# Mutating an antibody Fv against a bacterial Fido domain-containing protein

The target is a bacterial Fido domain-containing protein, possibly a single domain of it. The site is mostly helical and mixes hydrophobic patches with charged side chains.

Target sequence: MNWITIEELILIHEWVIKETGGVHGITNPGGLESALTRPFTTFKGQGLFPDLWSKVAALIHSLVSFHPFADGNKRTALVAADVWSVAFLQGQKGACPL

Starting antibody Fv: VH: QVQLVQSGAEVKKPGSSVKVSCKASGYIFSFYYTHWVRQAPGQGLEWIGYINPYDGYTEYNQNFKDKATITADESTNTAYMELSSLRSEDTAFYFCARLLFPRAYWGQGTTVTVSS VL: DIQLTQSPSSLSASVGDRVTMSCKSSQSVLYYPLRIDLIAWYQQKPGKAPKLLIYWASELESGVPSRFSGSGSGTDFTLTISSLQPEDIATYYCHQLYRGYTFGGGTKLEIK

The predicted pose of the binder on its target:
Amino acid sequence: MNWITIEELILIHEWVIKETGGVHGITNPGGLESALTRPFTTFKGQGLFPDLWSKVAALIHSLVSFHPFADGNKRTALVAADVWSVAFLQGQKGACPL
Amino acid sequence: QVQLVQSGAEVKKPGSSVKVSCKASGYIFSFYYTHWVRQAPGQGLEWIGYINPYDGYTEYNQNFKDKATITADESTNTAYMELSSLRSEDTAFYFCARLLFPRAYWGQGTTVTVSS
Amino acid sequence: DIQLTQSPSSLSASVGDRVTMSCKSSQSVLYYPLRIDLIAWYQQKPGKAPKLLIYWASELESGVPSRFSGSGSGTDFTLTISSLQPEDIATYYCHQLYRGYTFGGGTKLEIK
Repeated sequence: MNWITIEELILIHEWVIKETGGVHGITNPGGLESALTRPFTTFKGQGLFPDLWSKVAALIHSLVSFHPFADGNKRTALVAADVWSVAFLQGQKGACPL
Repeated sequence: QVQLVQSGAEVKKPGSSVKVSCKASGYIFSFYYTHWVRQAPGQGLEWIGYINPYDGYTEYNQNFKDKATITADESTNTAYMELSSLRSEDTAFYFCARLLFPRAYWGQGTTVTVSS
Repeated sequence: DIQLTQSPSSLSASVGDRVTMSCKSSQSVLYYPLRIDLIAWYQQKPGKAPKLLIYWASELESGVPSRFSGSGSGTDFTLTISSLQPEDIATYYCHQLYRGYTFGGGTKLEIK
């Protein structure tokens, strides 16, 4: 299953800063890692975020709360959630090349 | 500032192997793919493959999957490419690179010469 | 495998000329979620690493002279030098980051 990778999320952040302005850079690397891995956390063989809504919500919350980038965290969260939602709705069968 | 520094030139005999290193600095090594690119004398750029240092995942150009092995050591921020069963046509410049837009960073290149 | 075909393979022009070169992809390189084409143009001089000129098909890299521009979408892309300068002698490559990270065959640019 192709979820957004760290490199893809950085691409999205760079695009956000390019389009809307702000400061480049990663200020909380651990927060960035956590934001991408948390939606797929399992407990007793079950996903803690079992559906699209909960995964997207976990991603948004983590990016906003952990502030992994110097700037544009909320904007990046919204764009990343949209990118992931499009890939998911398309069945993940070739929508995301990175 | 981001830097990729490669190991020095190598002269090898046919049938041997070579391992080229690429030391990264100025960025979080595990967050970016490290690519390897070949350029034979007078020829174009040829993508060999990449490693994701975060999880060790590799992807190779089909033409190189039996020739090249890409590895990484996160503790030293260094990527490696090993070329096996060297032949004269493996004589080339070899680059490591971080290719994520909008910024690209390239190593200085390593010449590998295969001659008897 | 995405094949990138560059044309012409070589080209001669005079200082001050407008120069164009083509890159054609065997399939779309559009990153649909962001609506950006994952195509870059590189300049390479002998013995040097490639230098990024254009990314996302049309965005000029920082520090690159404004005489360079990129255009196109989908599968057909063009690099343009509006007024050729002597230092622009190089080989130019297109490159895709959509799948498999392939390069075009290059266009060698010489000055008459």

Every structure and outcome here is computed, and no binding has been measured. Numbering is sequential along each chain. Antibody residues are marked VH or VL, and all others belong to the target.

## VH Y33H and VH L100R

Problem: What do histidine in CDR-H1 and arginine in CDR-H3 change?

Solution: The pair is predicted to be tolerated without gain, so the starting design stays. VH H33 adds a hydrogen bond to target E7, while VH R100 forms a salt bridge with E7 and trades I10 for L11. The cost of burying polar groups may offset these bonds.

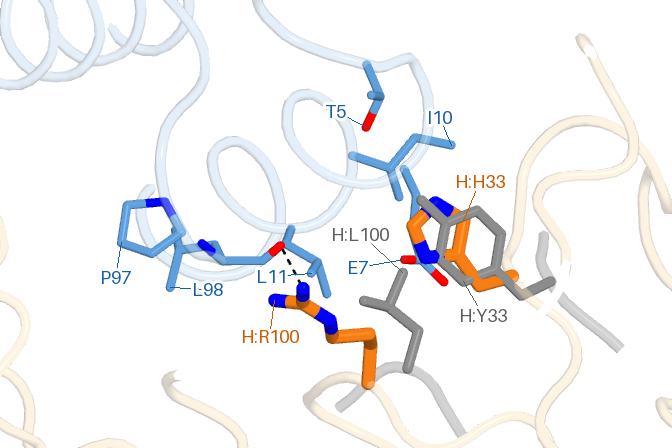
VH L100R and Y33H near target E7, I10 and L11, with old side chains gray, new ones orange and target residues blue. These views use one predicted model apiece and draw its polar contacts as dashes; the description keeps to bonds found in a majority of the models.

## VH L100F and VL Y98F

Problem: How does phenylalanine fare in both CDR3 loops?

Solution: This candidate is predicted to bind more weakly than the start. VH F100 loses leucine's packing against target E7 and I10, perhaps because the ring fits poorly. VL F98 still touches P97, although VL Y31 no longer does.

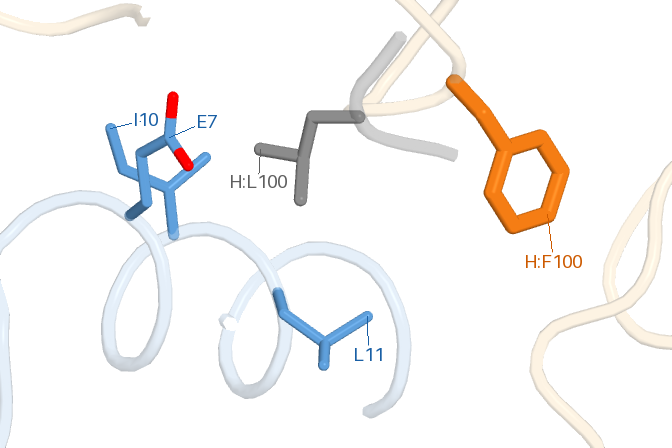
VH L100F beside target E7, I10 and L11.

## VH F101G and VH R103N

Problem: What happens when two CDR-H3 side chains shrink?

Solution: The mutations are expected to enhance affinity, making this the best design so far. VH F101 only grazes target L11, and VH R103 only grazes E14 and H24, so little contact is sacrificed. Elsewhere, VH Y33 gains a hydrogen bond to T5. Less bulk may let the loops settle better.

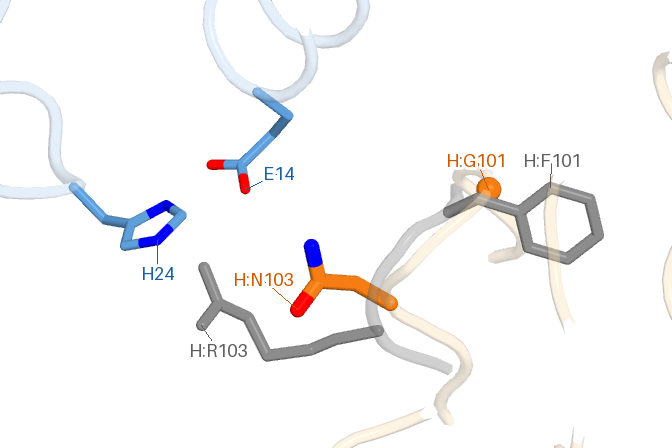
VH F101G and R103N with target E14 and H24.

## VL Y31S and VL Y98L

Problem: What follows from replacing tyrosines in CDR-L1 and CDR-L3 with smaller residues?

Solution: The change is predicted to be severely damaging. In the best design so far, VL Y31 rests on target V83 and L98, and VL Y98 on P97. The candidate cannot be placed reliably, so lost aromatic packing is only a possible cause.

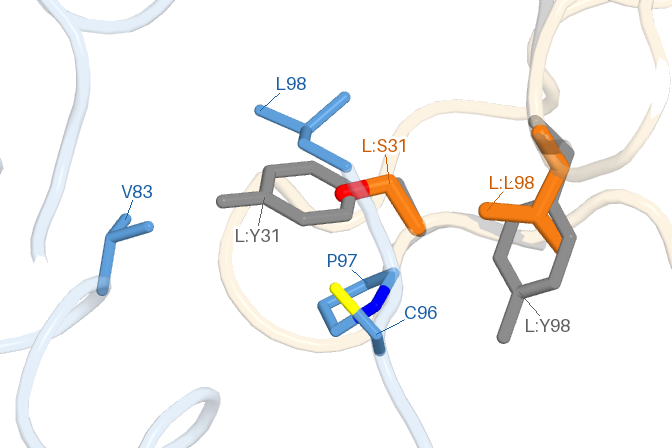
VL Y31S and Y98L laid onto the earlier pose, near target V83, P97 and L98.

## VH Y54H and VH L100Y

Problem: How do histidine in CDR-H2 and tyrosine in CDR-H3 affect the design?

Solution: The calculation disfavors them. VH H54 still lies against target I6 and E33 but loses the hydrogen bond to E33. VH Y100 loses I10, again suggesting that a ring fits less well than leucine.

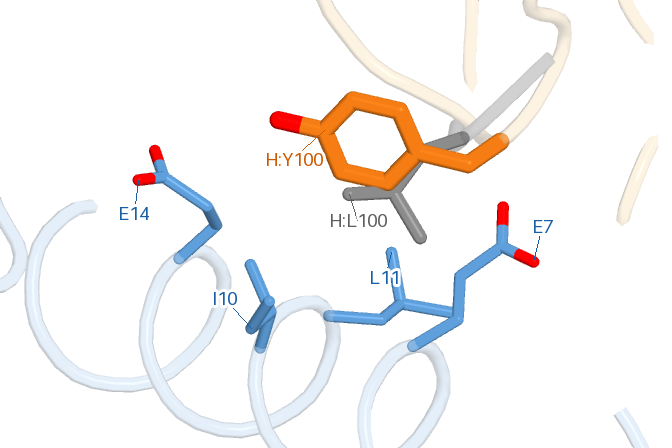
VH L100Y among target E7, I10, L11 and E14.

## VH F31Y and VH Y54N

Problem: What if CDR-H1 gains a hydroxyl and CDR-H2 exchanges a ring for an amide?

Solution: This candidate is expected to be a much weaker binder. VH Y31 stays on the hydrophobic patch of target I6, I10, I26, P29 and L32, adding a hydrogen bond to the P29 backbone. VH N54, however, loses E33 and only brushes I6. That loss may outweigh the new bond, though either mutation could be responsible.

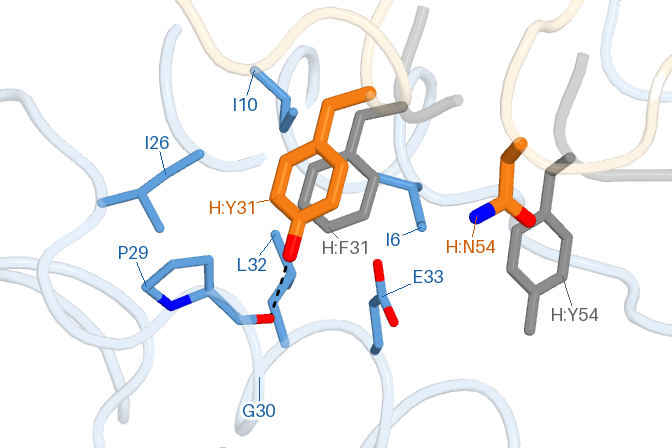
VH F31Y and Y54N with target I6, P29 and E33.

## VH Y32H and VL E59W

Problem: What is the effect of histidine in CDR-H1 with tryptophan in CDR-L2?

Solution: Together they are expected to reduce affinity. VH H32 keeps its contact with target I10. VL W59 touches K18 but cannot reproduce glutamate's salt bridge, and a new hydrogen bond from VL Y55 to K18 apparently does not compensate.

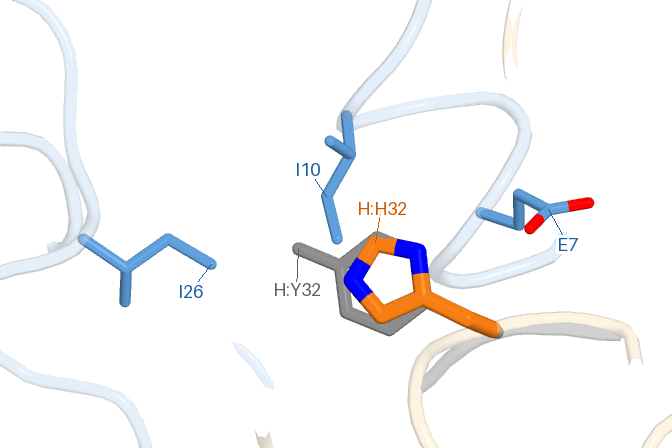
VH Y32H beside target E7, I10 and I26.

## VL Y31H and VL Y98F

Problem: What follows from replacing tyrosines in CDR-L1 and CDR-L3 with other aromatic residues?

Solution: The pair is predicted to be advantageous and joins VH F101G and R103N in the best design so far. VL H31 keeps the packing against target V83 and L98, and VL F98 keeps P97. Rings seem to suit these positions, but the unchanged contacts do not explain the gain.

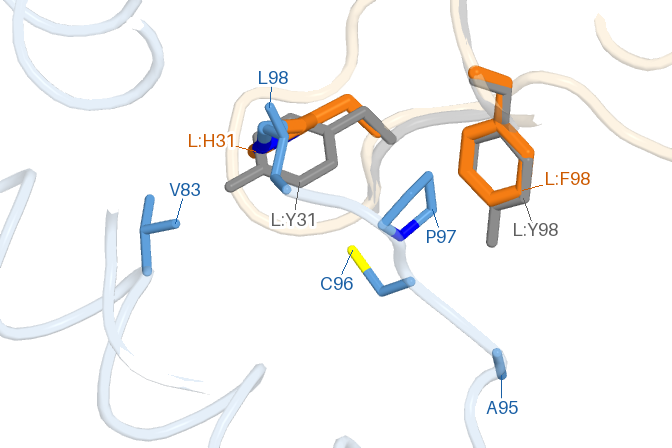
VL Y31H and Y98F against target V83, P97 and L98.

## VH F31D and VL F98I

Problem: How do aspartate and isoleucine fare in place of phenylalanines in CDR-H1 and CDR-L3?

Solution: The calculation strongly disfavors this candidate. VH D31 loses target I10, P29 and L32 and brings its negative charge near E33, a likely repulsion. VL I98 lets go of P97, and the antibody shifts on the target.

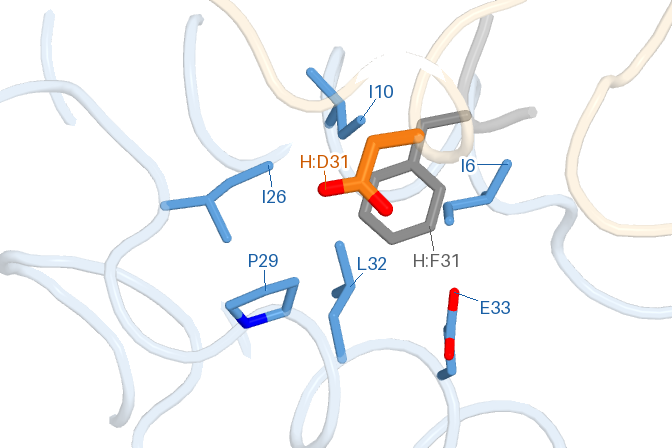
VH F31D among target I6, I26, P29 and E33.

## VH L99V and VL R99P

Problem: What do valine in CDR-H3 and proline in CDR-L3 do?

Solution: The resulting antibody is predicted to bind more weakly. Either side chain at VH 99 scarcely reaches target E7. The likelier cause is VL P99, which cannot donate arginine's hydrogen bond to the backbone of target G94.

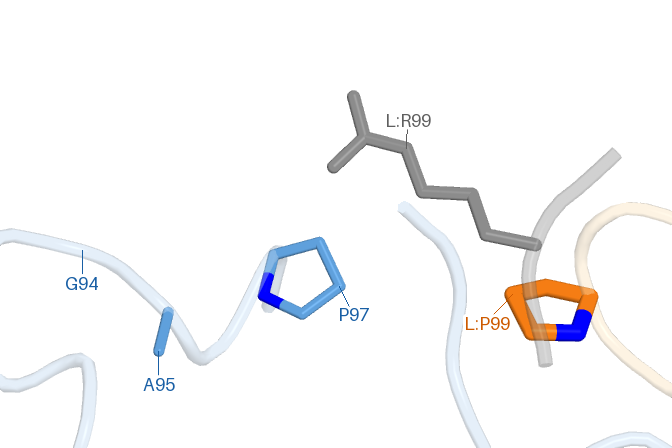
VL R99P near target G94, A95 and P97.

## VH Y32R and VL Y55D

Problem: What happens when charges replace tyrosines in CDR-H1 and the VL framework?

Solution: These mutations are expected to reduce affinity sharply. VH R32 keeps target I10 and adds a salt bridge to E7, while VL D55 loses only a glancing contact with K18. The contacts leave so large a penalty unexplained.

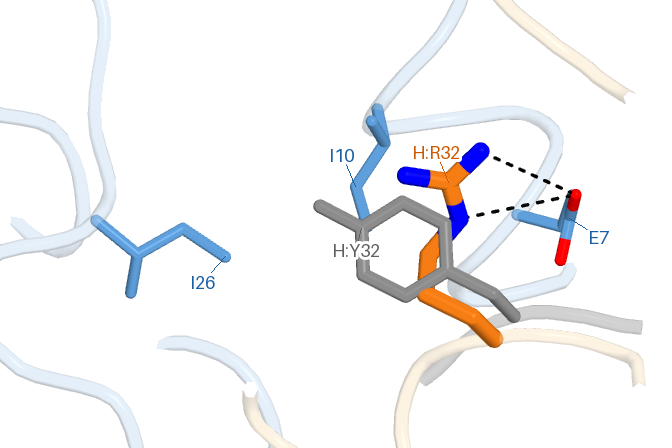
VH Y32R with target E7, I10 and I26.

## VH F31R and VL H31F

Problem: How does the design respond to arginine in CDR-H1 and phenylalanine in CDR-L1?

Solution: It is predicted to bind far more weakly. No dependable arrangement of the complex emerges, so the new contacts are unknown. Putting a charge where VH F31 covers the hydrophobic patch seems more disruptive than swapping rings at VL 31, beside target V83 and L98.

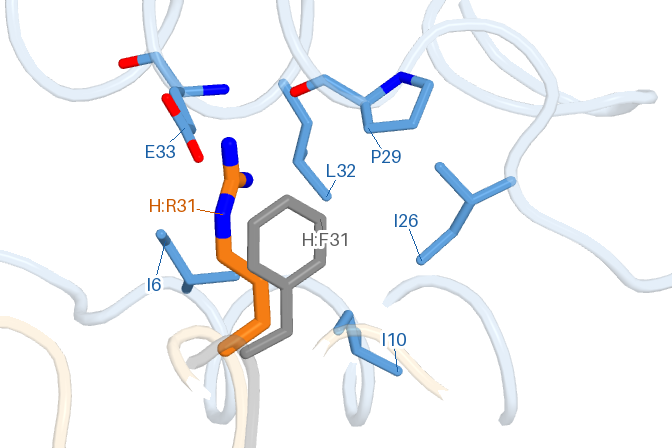
VH F31R laid onto the earlier pose, among target I6, I10, I26 and L32.

## VH N52D and VH L100K

Problem: What comes of an acid in CDR-H2 and a base in CDR-H3?

Solution: The combination is predicted to be highly damaging. VH D52 grazes target T5, as asparagine does. VH K100 keeps leucine's contacts with E7 and L11 without forming a salt bridge, and VH Y33 loses its hydrogen bond to T5. Unpaired charge at the interface may be the cost.

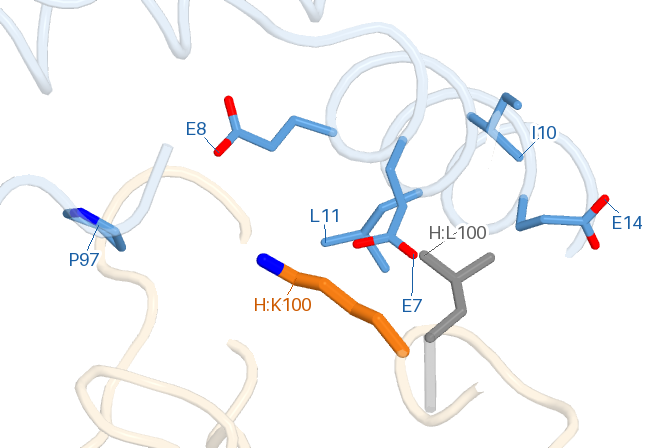
VH L100K near target E7, E8, L11 and E14.

## VH L99R and VL W56I

Problem: What do arginine in CDR-H3 and isoleucine in CDR-L2 bring?

Solution: A much weaker binder is expected, and its placement is too uncertain to describe. Before mutation, VL W56 spans target L11, W15 and K18, a surface isoleucine probably cannot cover. VH L99 hardly meets E7, but arginine there could disturb the loop.

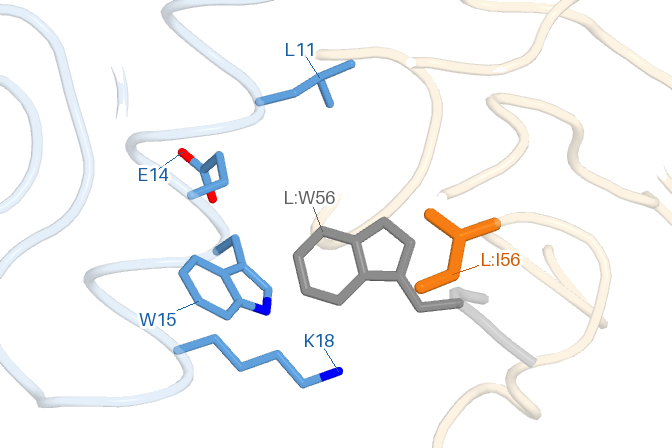
VL W56I with target L11, E14, W15 and K18.

## VH Y54F and VL P33R

Problem: What if CDR-H2 sheds a hydroxyl and a CDR-L1 proline becomes arginine?

Solution: This candidate is predicted to bind more tightly, and both mutations are kept. VH F54 retains target I6 and E33 and adds T37. Where VL P33 touches V83 and V86, VL R33 lies along V79 and V83 and forms a salt bridge with D82. Arginine's long stem and charged tip plausibly suit valines beside an acid, though either mutation may supply the gain.

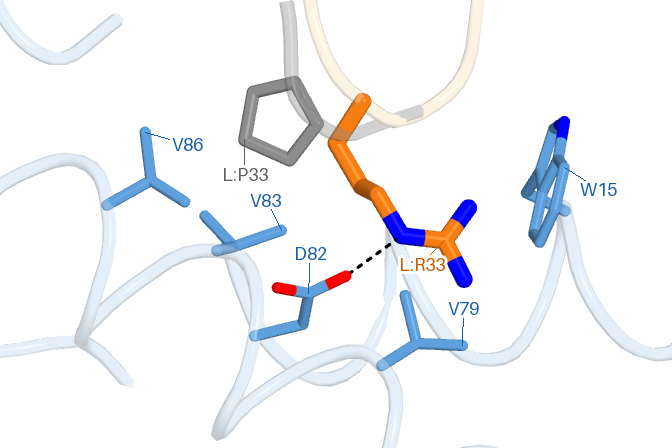
VL P33R beside target V79, D82, V83 and V86.

## VH Y54F, F101G and R103N with VL Y31H, P33R and Y98F

The overall best design carries these mutations and is predicted to bind far more tightly than the start, with a confidently modelled interface.

Final sequence: VH: QVQLVQSGAEVKKPGSSVKVSCKASGYIFSFYYTHWVRQAPGQGLEWIGYINPFDGYTEYNQNFKDKATITADESTNTAYMELSSLRSEDTAFYFCARLLGPNAYWGQGTTVTVSS VL: DIQLTQSPSSLSASVGDRVTMSCKSSQSVLHYRLRIDLIAWYQQKPGKAPKLLIYWASELESGVPSRFSGSGSGTDFTLTISSLQPEDIATYYCHQLFRGYTFGGGTKLEIK

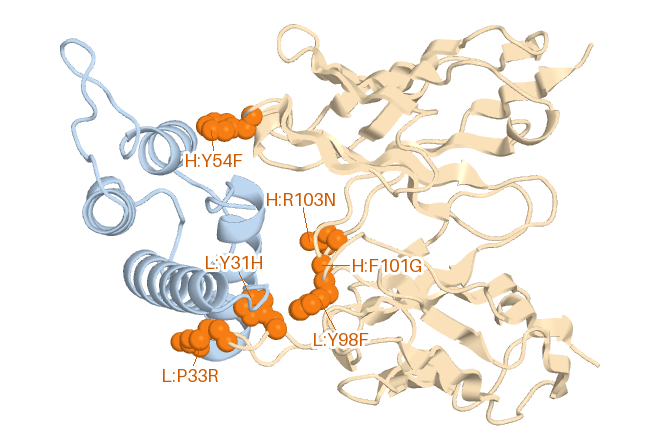
The final complex, with the target pale blue, the antibody pale orange and mutated side chains as orange spheres.

## What this target wants

Because the mutations come in pairs, preferences at single positions are inferences. The predictions favor phenylalanine at VH 31 on the hydrophobic patch around target I6, I10 and I26, another at VH 54, and tryptophan at VL 56 against L11, W15 and K18. They also favor leucine at VH 100, smaller residues at VH 101 and 103, and histidine at VL 31 together with phenylalanine at VL 98.

The favored polar contacts join VL R33 to target D82, VL E59 to K18, and VH Y33 to T5 and E7. The predictions argue against charge at VH 31, rings or lysine at VH 100, proline at VL 99, and replacing interface aromatics with smaller, nonaromatic residues. An added salt bridge or hydrogen bond does not by itself ensure tighter predicted binding.